# Reading a minibinder interface on a DUF503 protein

A glycine, the one residue with no side chain, sits on a strand of this target among isoleucines, a valine and alanines. Together they form a largely nonpolar surface, bordered by a helix rich in arginine and lysine. The target is a DUF503 domain-containing protein from a Poribacteria bacterium, possibly just one domain of it, and the design is a 94-residue minibinder.

Target sequence: MRIGICTLYLTISDSQSLKEKRQVLKSLKDQIRNKFNVSIAEVEGQNHRRQAKLGIACIDNDTQNANRVLSKVVSFVEQFRLAEMVNYEIEII

Starting design: SEEIEELKEAIEALKNFLRRVLRNAVENGVSGEKARELLRKIKEGGDLDEIIEEVRPYIDEDDYEDLRRIKRLIDRAEERVRELEEEEEEEEEQ

Structure prediction before any mutation:
């Protein structure tokens, strides 16, 4: 049993308000949750209209599969047009 | 054993992750003395199930479901620790 934790550092460049940012993040979270077997939540950035930090957690049978799943999530976010990923971190425990 | 210790370390990382999510939810959705109370409970390592339920009236259903999904991951990992510990005790008795 291995636990993967991924942190995504995002900007939402077209957001004019905290409400617009939350709508973009909700859409992204819903799409990730529907496509991957992971848990996802916002962990920081609540007071900034254009910045967000998302945390992703999963459990998998081995390190390679956990890393593969999280790497696919990162690739999906790179293609998501309403937000720009400026950095990410993956840790498998 | 090394496997048990590694999994316990992972559980603490998951708990810290959930505490970060809870803190963010409180900071975004709760105000005044209630917010200060909840932040103190999170900092002091209070019961995560209780804190999630105390935050629930102040957050939307999607945020609440996110908190519960993370807590279920923690619960699954803790159950696995208990299973491994039971297996080691049985092996030592043989």
């Amino acid at each position: 049993m291995r636990i993967g934790i991924c942190t995504l550092y995002l900007t939402i460049s077209d957001s004019q308000s905290l409400k617009e940012k939350r709508q973009v993040l909700k859409s992204l979270k819903d799409q990730i949750r529907n496509k991957f077997n992971v848990s996802i939540a916002e962990v920081e950035g609540q007071n900034h209209r254009r910045q967000a930090k998302l945390g992703i957690a999963c459990i998998d049978n081995d390190t390679q599969n956990a890393n593969r799943v999280l790497s696919k999530v990162v690739s999906f976010v790179e293609q998501f047009r309403l937000a720009e990923m400026v950095n990410y971190e993956i840790e498998i425990i | 054993s090394e496997e048990i210790e590694e999994l316990k370390e992972a559980i603490e990382a998951l708990k810290n992750f959930l505490r970060r999510v809870l803190r963010n939810a409180v900071e975004n959705g709760v105000s005044g003395e209630k917010a200060r109370e909840l932040l103190r409970k999170i900092k002091e390592g209070g019961d995560l199930d209780e804190i999630i339920e105390e935050v629930r009236p102040y957050i939307d259903e999607d945020d609440y479901e996110d908190l519960r999904r993370i807590k279920r991951l923690i619960d699954r990992a803790e159950e696995r620790v208990r299973e491994l510990e039971e297996e080691e005790e049985e092996e030592e008795e043989q």

Every structure here, and every gain, loss or tie, is a computational estimate rather than a measurement.

The binder meets the target with its first and fourth helices. Each round makes one mutation in the incumbent, the best design so far, which is initially the starting design.

## Round 1: R20K

True or false: relative to the incumbent, R20K is predicted to favor binding. False; binding looks about the same, and Arg20 stays.

On the binder's first helix, Arg20 rests against target Val43, close to the similarly charged Lys53. Lysine keeps the positive charge but only grazes Val43 and is no longer close to Lys53. Lost packing and eased repulsion may cancel.

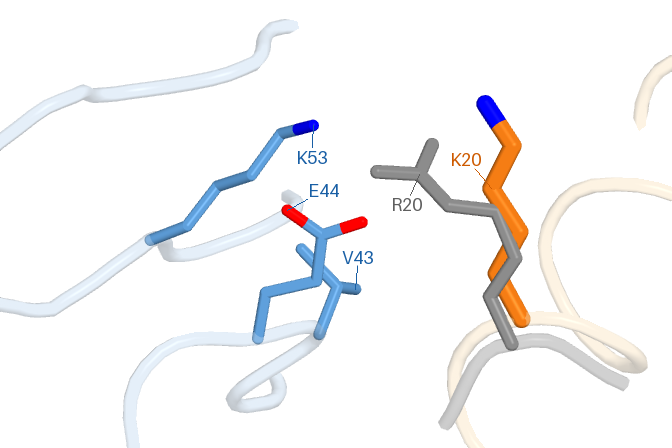
R20K near target Val43, Glu44 and Lys53, with the old side chain gray, the new one orange and target residues blue. Only one of the repeated predictions is pictured each time, with dashes for its possible hydrogen bonds; the text counts only contacts that most of the models share.

## Round 2: E6R

How would you characterise the predicted outcome of E6R? Binding improves, and this variant becomes the incumbent.

Binder Glu6, early in the first helix, forms a salt bridge with target Arg2. Arginine puts like charges together, but it also lies against Arg2 and Ile93 and hydrogen-bonds to the backbone of Met1. The fit of its long, flexible side chain seems to outweigh the charge penalty.

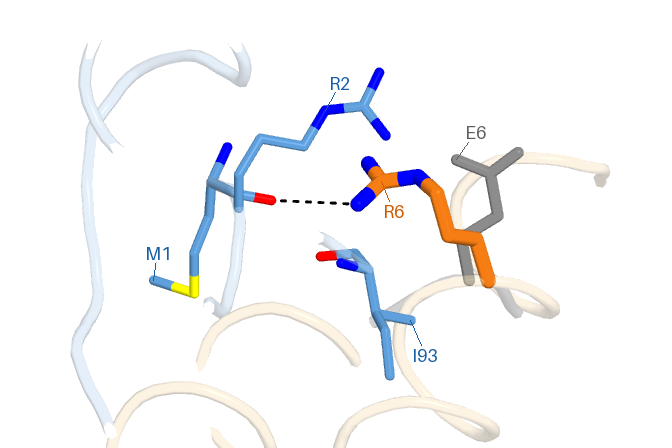
E6R beside target Met1, Arg2 and Ile93.

## Round 3: N28T

Is modelled binding worse or better with N28T? Neither; it is essentially unchanged, and Asn28 remains.

Asn28, far along the binder's first helix, leans on target Gln46. Threonine keeps that contact and adds a hydrogen bond. Such a bond may earn little when water can satisfy the same groups.

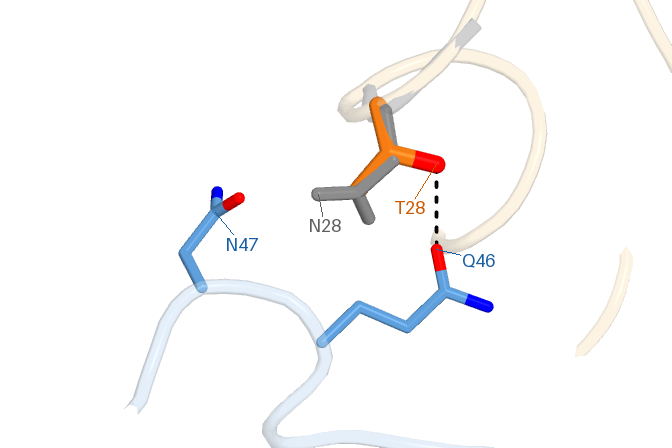
N28T with target Gln46 and Asn47.

## Round 4: R6V

Is the R6V variant expected to retain less affinity than the incumbent? Yes, it retains less, so Arg6 stays.

Valine loses the hydrogen bond to target Met1 and hardly reaches Arg2 or Ile93. Removing the repulsion with Arg2 does not compensate, which suggests that reach matters at this position.

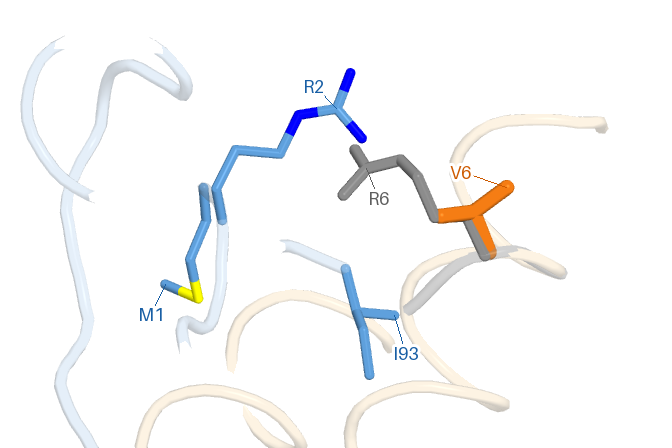
R6V beside target Met1, Arg2 and Ile93.

## Round 5: R6W

True or false: R6W would favor binding in the model. False; it strongly disfavors binding and is discarded.

Where binder Arg6 fits against target Met1, Arg2 and Ile93, tryptophan yields no reliable pose, so there are no new contacts to read. A broad, rigid ring may be unable to follow the path of a slender arginine.

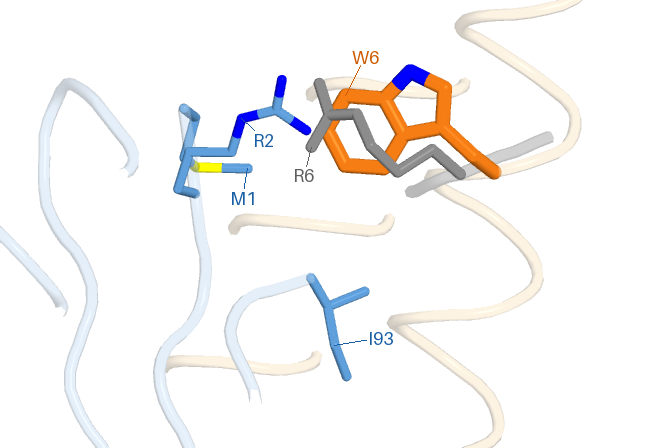
R6W with target Met1, Arg2 and Ile93.

## Round 6: N28L

What is the computed outcome of N28L? Binding is about unchanged, and the incumbent stands.

Leucine gives up Asn28's contact with target Gln46 and just brushes Glu42. Meanwhile, binder Asn24 gains contact with Glu44 and a hydrogen bond to the Gly45 backbone. With polar and nonpolar replacements both tying, position 28 appears tolerant.

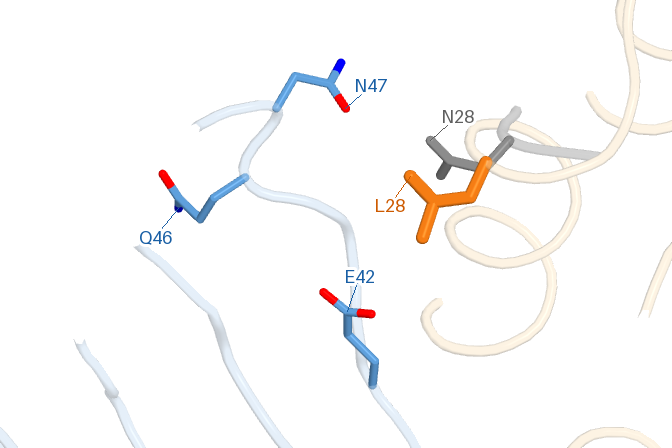
N28L near target Glu42, Gln46 and Asn47.

## Round 7: E9D

Is predicted binding worse or better with E9D? Neither, so Glu9 is kept.

Glu9, on the binder's first helix, lies near another negative charge, target Glu91. The shorter aspartate avoids that approach and lightly touches Ile93. The repulsion was probably too weak to matter.

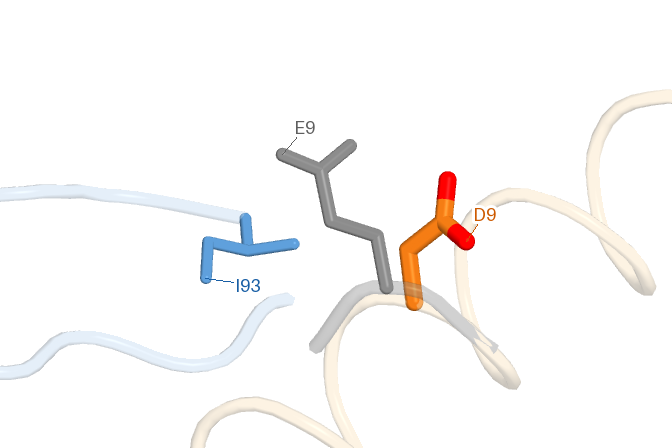
E9D next to target Ile93.

## Round 8: R69W

Does the R69W variant retain less predicted affinity than the incumbent? Yes, it does, and Arg69 stays.

From the binder's fourth helix, Arg69 hydrogen-bonds to target Asn37 and the Val38 backbone. Tryptophan trades those bonds for packing against Val38, Ser39, Ala57 and Cys58. Binder Asp62 gains a salt bridge to target Arg33 and Asp66 a backbone hydrogen bond with Ser39, but binder Leu73 loses target Ala57. The ring may crowd its neighbors, so that broader contact does not mean better fit.

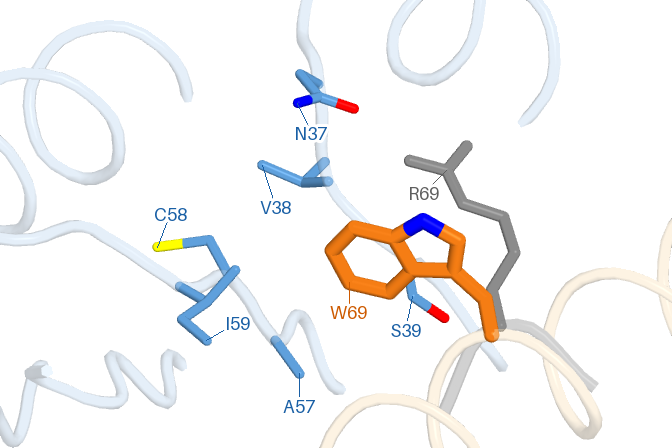
R69W among target Asn37, Val38, Ser39, Ala57, Cys58 and Ile59.

## Round 9: A10G

True or false: A10G is expected to favor binding. True, by a large margin, and the variant becomes the incumbent.

Ala10, on the binder's first helix, presses against target Ile3 and Ile93, whereas glycine scarcely meets them. Further along, binder Asn24 picks up target Glu44 and Asn28 leaves Gln46. These contacts do not explain so large a gain. Glycine usually destabilises a helix, but removing the methyl group may let this one settle more comfortably on the target.

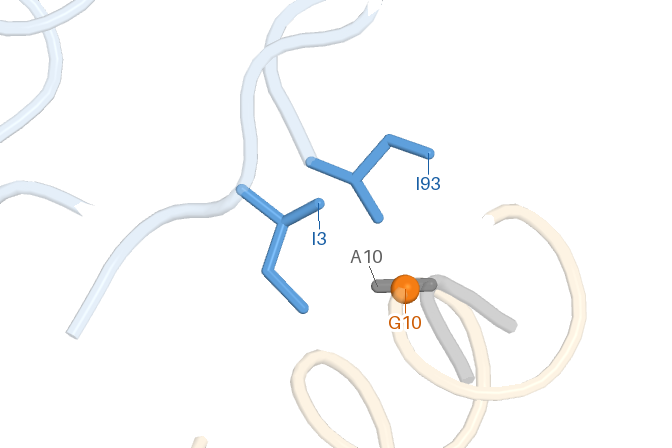
A10G facing target Ile3 and Ile93.

## Round 10: I70Q

How would you characterise the modelled effect of I70Q? Binding is severely impaired, and Ile70 is retained.

Ile70, on the binder's fourth helix, only skims target Ser39 and Ala41. Glutamine skims these and Ile40, while binder Arg69 comes to rest on Ser39. Such small shifts leave the loss unexplained. Isoleucine may support the binder's own hydrophobic packing, where a polar amide would be costly.

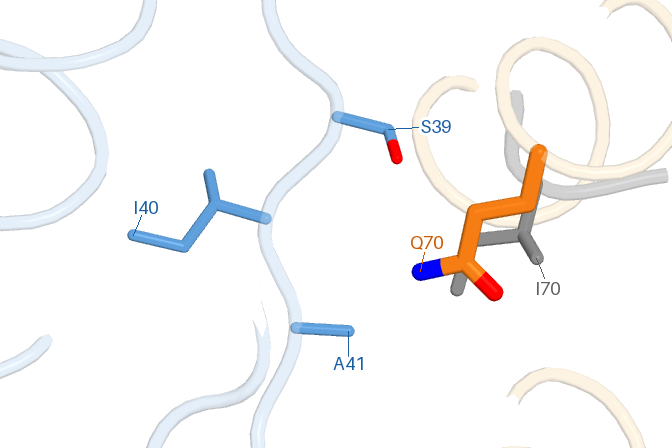
I70Q near target Ser39, Ile40 and Ala41.

## Round 11: L14K

Is computed binding worse or better with L14K? Much worse, so Leu14 stays.

Leu14, in the middle of the binder's first helix, nestles against target Ile3 and Ile5. With lysine, no trustworthy pose emerges. The likely cause is the cost of burying a charge against hydrocarbon side chains that cannot neutralise it.

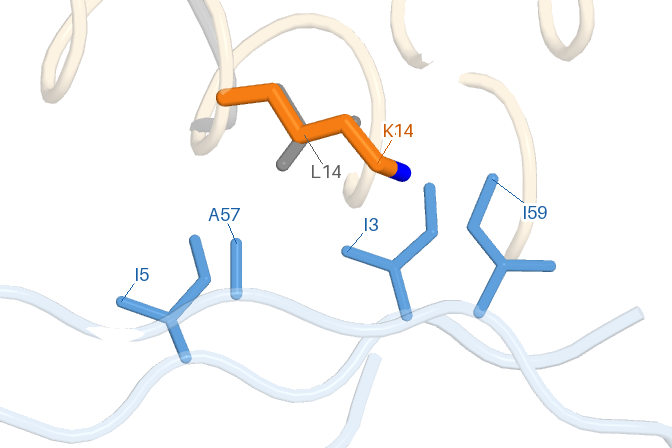
L14K laid onto the earlier design's pose, with target Ile3, Ile5, Ala57 and Ile59.

## Round 12: F17N

Is the F17N variant predicted to retain less affinity than the incumbent? No, it retains about the same, and Phe17 stays in place.

On the binder's first helix, Phe17 covers target Val43, Gly55, Ile56 and Ala57. Asparagine makes only glancing contact with these and Ile5, while binder Arg20 gains a hydrogen bond to target Thr7. That bond may offset a loss, or the ring may contribute less than its footprint suggests.

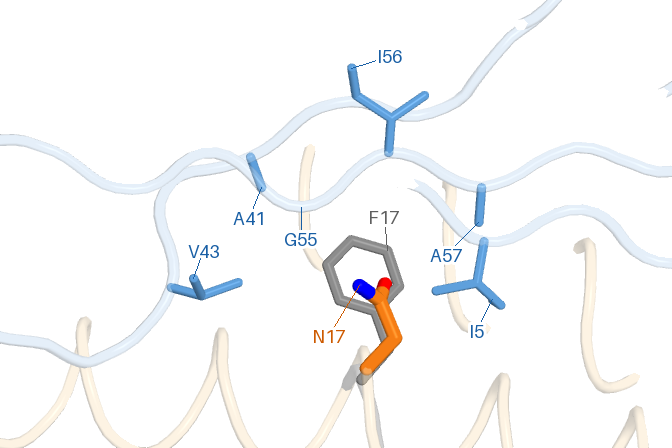
F17N over target Ile5, Ala41, Val43, Gly55, Ile56 and Ala57.

## Round 13: E9I

True or false: E9I would favor predicted binding. False; binding is about unaffected, and the incumbent holds.

Binder Glu9 now grazes target Ile93, and isoleucine makes this a firmer hydrophobic contact. Since neither aspartate nor isoleucine shifts the outcome, position 9 probably contributes little.

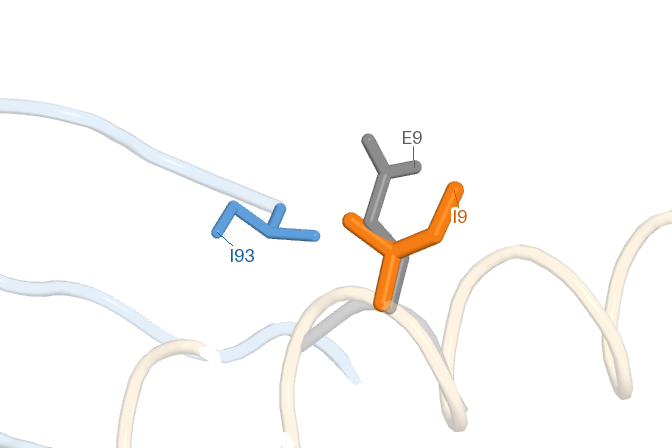
E9I next to target Ile93.

## Round 14: R69W

What is the predicted outcome of R69W now that the incumbent carries Gly10? Binding is impaired again, and Arg69 remains.

Here binder Arg69 sits close to the positive charge of target Arg33. Tryptophan removes that repulsion and lies on Val38 and Ser39, while binder Asn28 regains target Gln46. These apparent gains cannot account for the result. As the earlier hydrogen bonds are already absent, a poorly accommodated ring is a more plausible common cause.

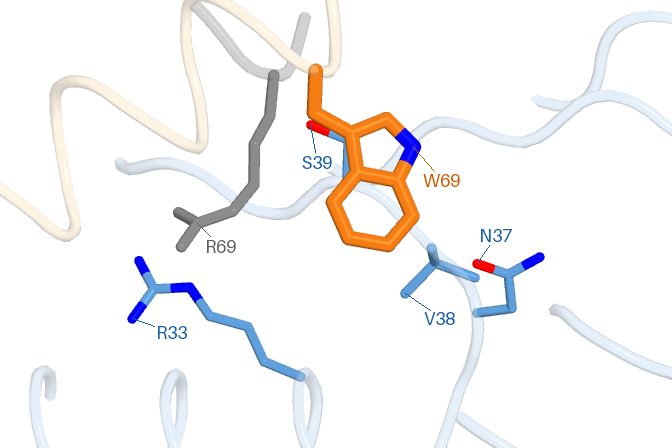
R69W near target Arg33, Asn37, Val38 and Ser39.

## Round 15: R23Q

Is binding expected to be worse or better with R23Q? Neither, and Arg23 is kept.

Arg23, on the binder's first helix, has a salt bridge to target Glu44 in the starting design but only a faint contact by now. Glutamine makes no lasting contact, and binder Arg20 also loses its salt bridge to Glu44. Charge pairing with this loop residue seems dispensable.

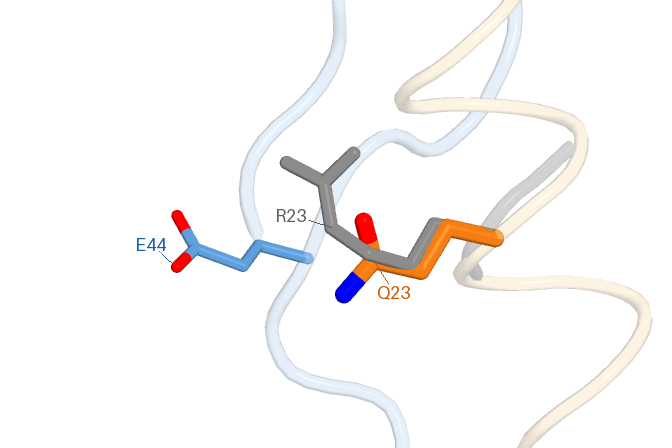
R23Q near target Glu44.

## Round 16: R6A

Does the R6A variant retain less computed affinity than the incumbent? Yes, it retains less, so Arg6 stays.

Binder Arg6 no longer hydrogen-bonds to target Met1 but still lies along Arg2 and Ile93. Alanine falls short of packing on either, and binder Leu14 loses target Ile5. As with valine, the loss points to arginine's length as its likely asset.

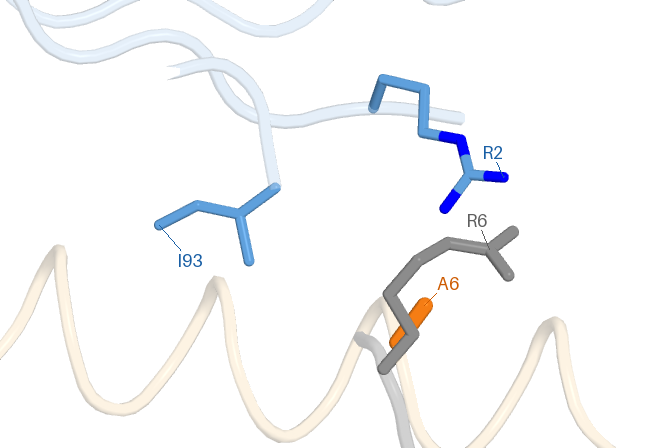
R6A beside target Arg2 and Ile93.

## Round 17: F17L

True or false: F17L is predicted to favor binding. True, and it becomes the incumbent.

Binder Phe17 spreads across target Val43, Gly55, Ile56 and Ala57, whereas leucine packs only on Gly55, so extent of contact does not explain the gain. One reading fits all three residues tried: phenylalanine is nonpolar but bulky, asparagine is compact but polar, and leucine offers hydrophobic contact with less bulk.

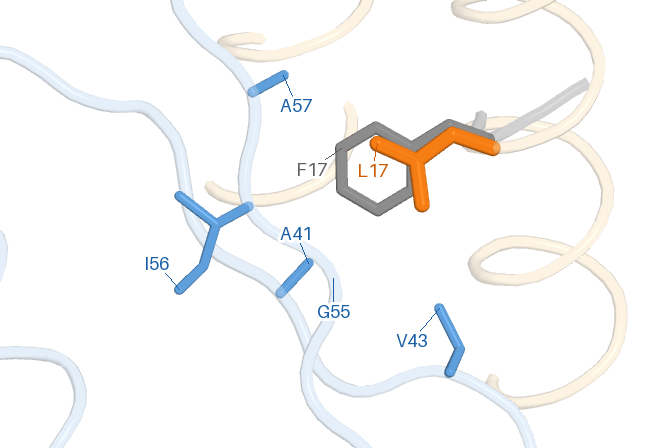
F17L over target Ala41, Val43, Gly55, Ile56 and Ala57.

## The resulting design

The best design carries E6R, A10G and F17L. Its predicted binding is far better than that of the starting design, and its interface is modelled with confidence.

Final sequence: SEEIERLKEGIEALKNLLRRVLRNAVENGVSGEKARELLRKIKEGGDLDEIIEEVRPYIDEDDYEDLRRIKRLIDRAEERVRELEEEEEEEEEQ

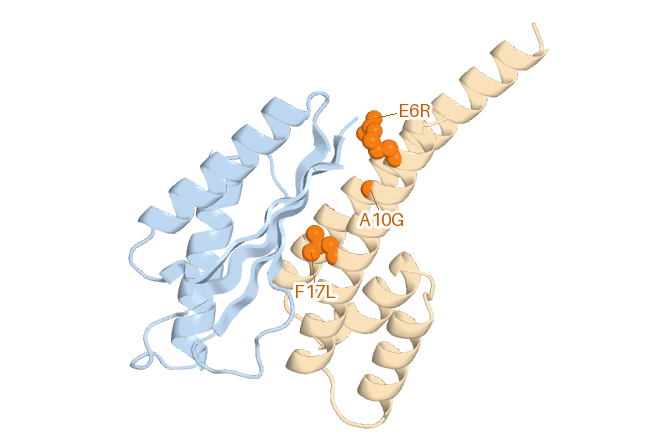
The final complex, with the target pale blue, the binder pale orange and side chains that differ from the start as orange spheres.

## What this target wants

Along the binder's first helix, the predictions favor a long, flexible arginine at position 6 against target Arg2 and Ile93, and glycine at 10 opposite Ile3 and Ile93. They favor leucine at 14 against Ile3 and Ile5, and leucine at 17 over Gly55. On the fourth helix, they prefer arginine to tryptophan at 69 and isoleucine to glutamine at 70.

Other modelled contacts go untested. Binder Asp60, Asp62, Asp63 and Asp66 pair with the target's basic helix at Arg22, Lys26, Lys29 and Arg33. Binder Leu7 and Arg80 meet target Met1, Val21 meets Ala41, Asn24 lies along Glu42 to Glu44, and Leu73 and Arg76 rest on Ile59.

Positions 9, 20, 23 and 28 tolerate the replacements tried without predicted benefit. The predictions disfavor short side chains at 6, tryptophan at 6 or 69, lysine's charge at 14 and a polar amide at 70. Overall, they favor side chains that fit this surface over those that simply touch more of it.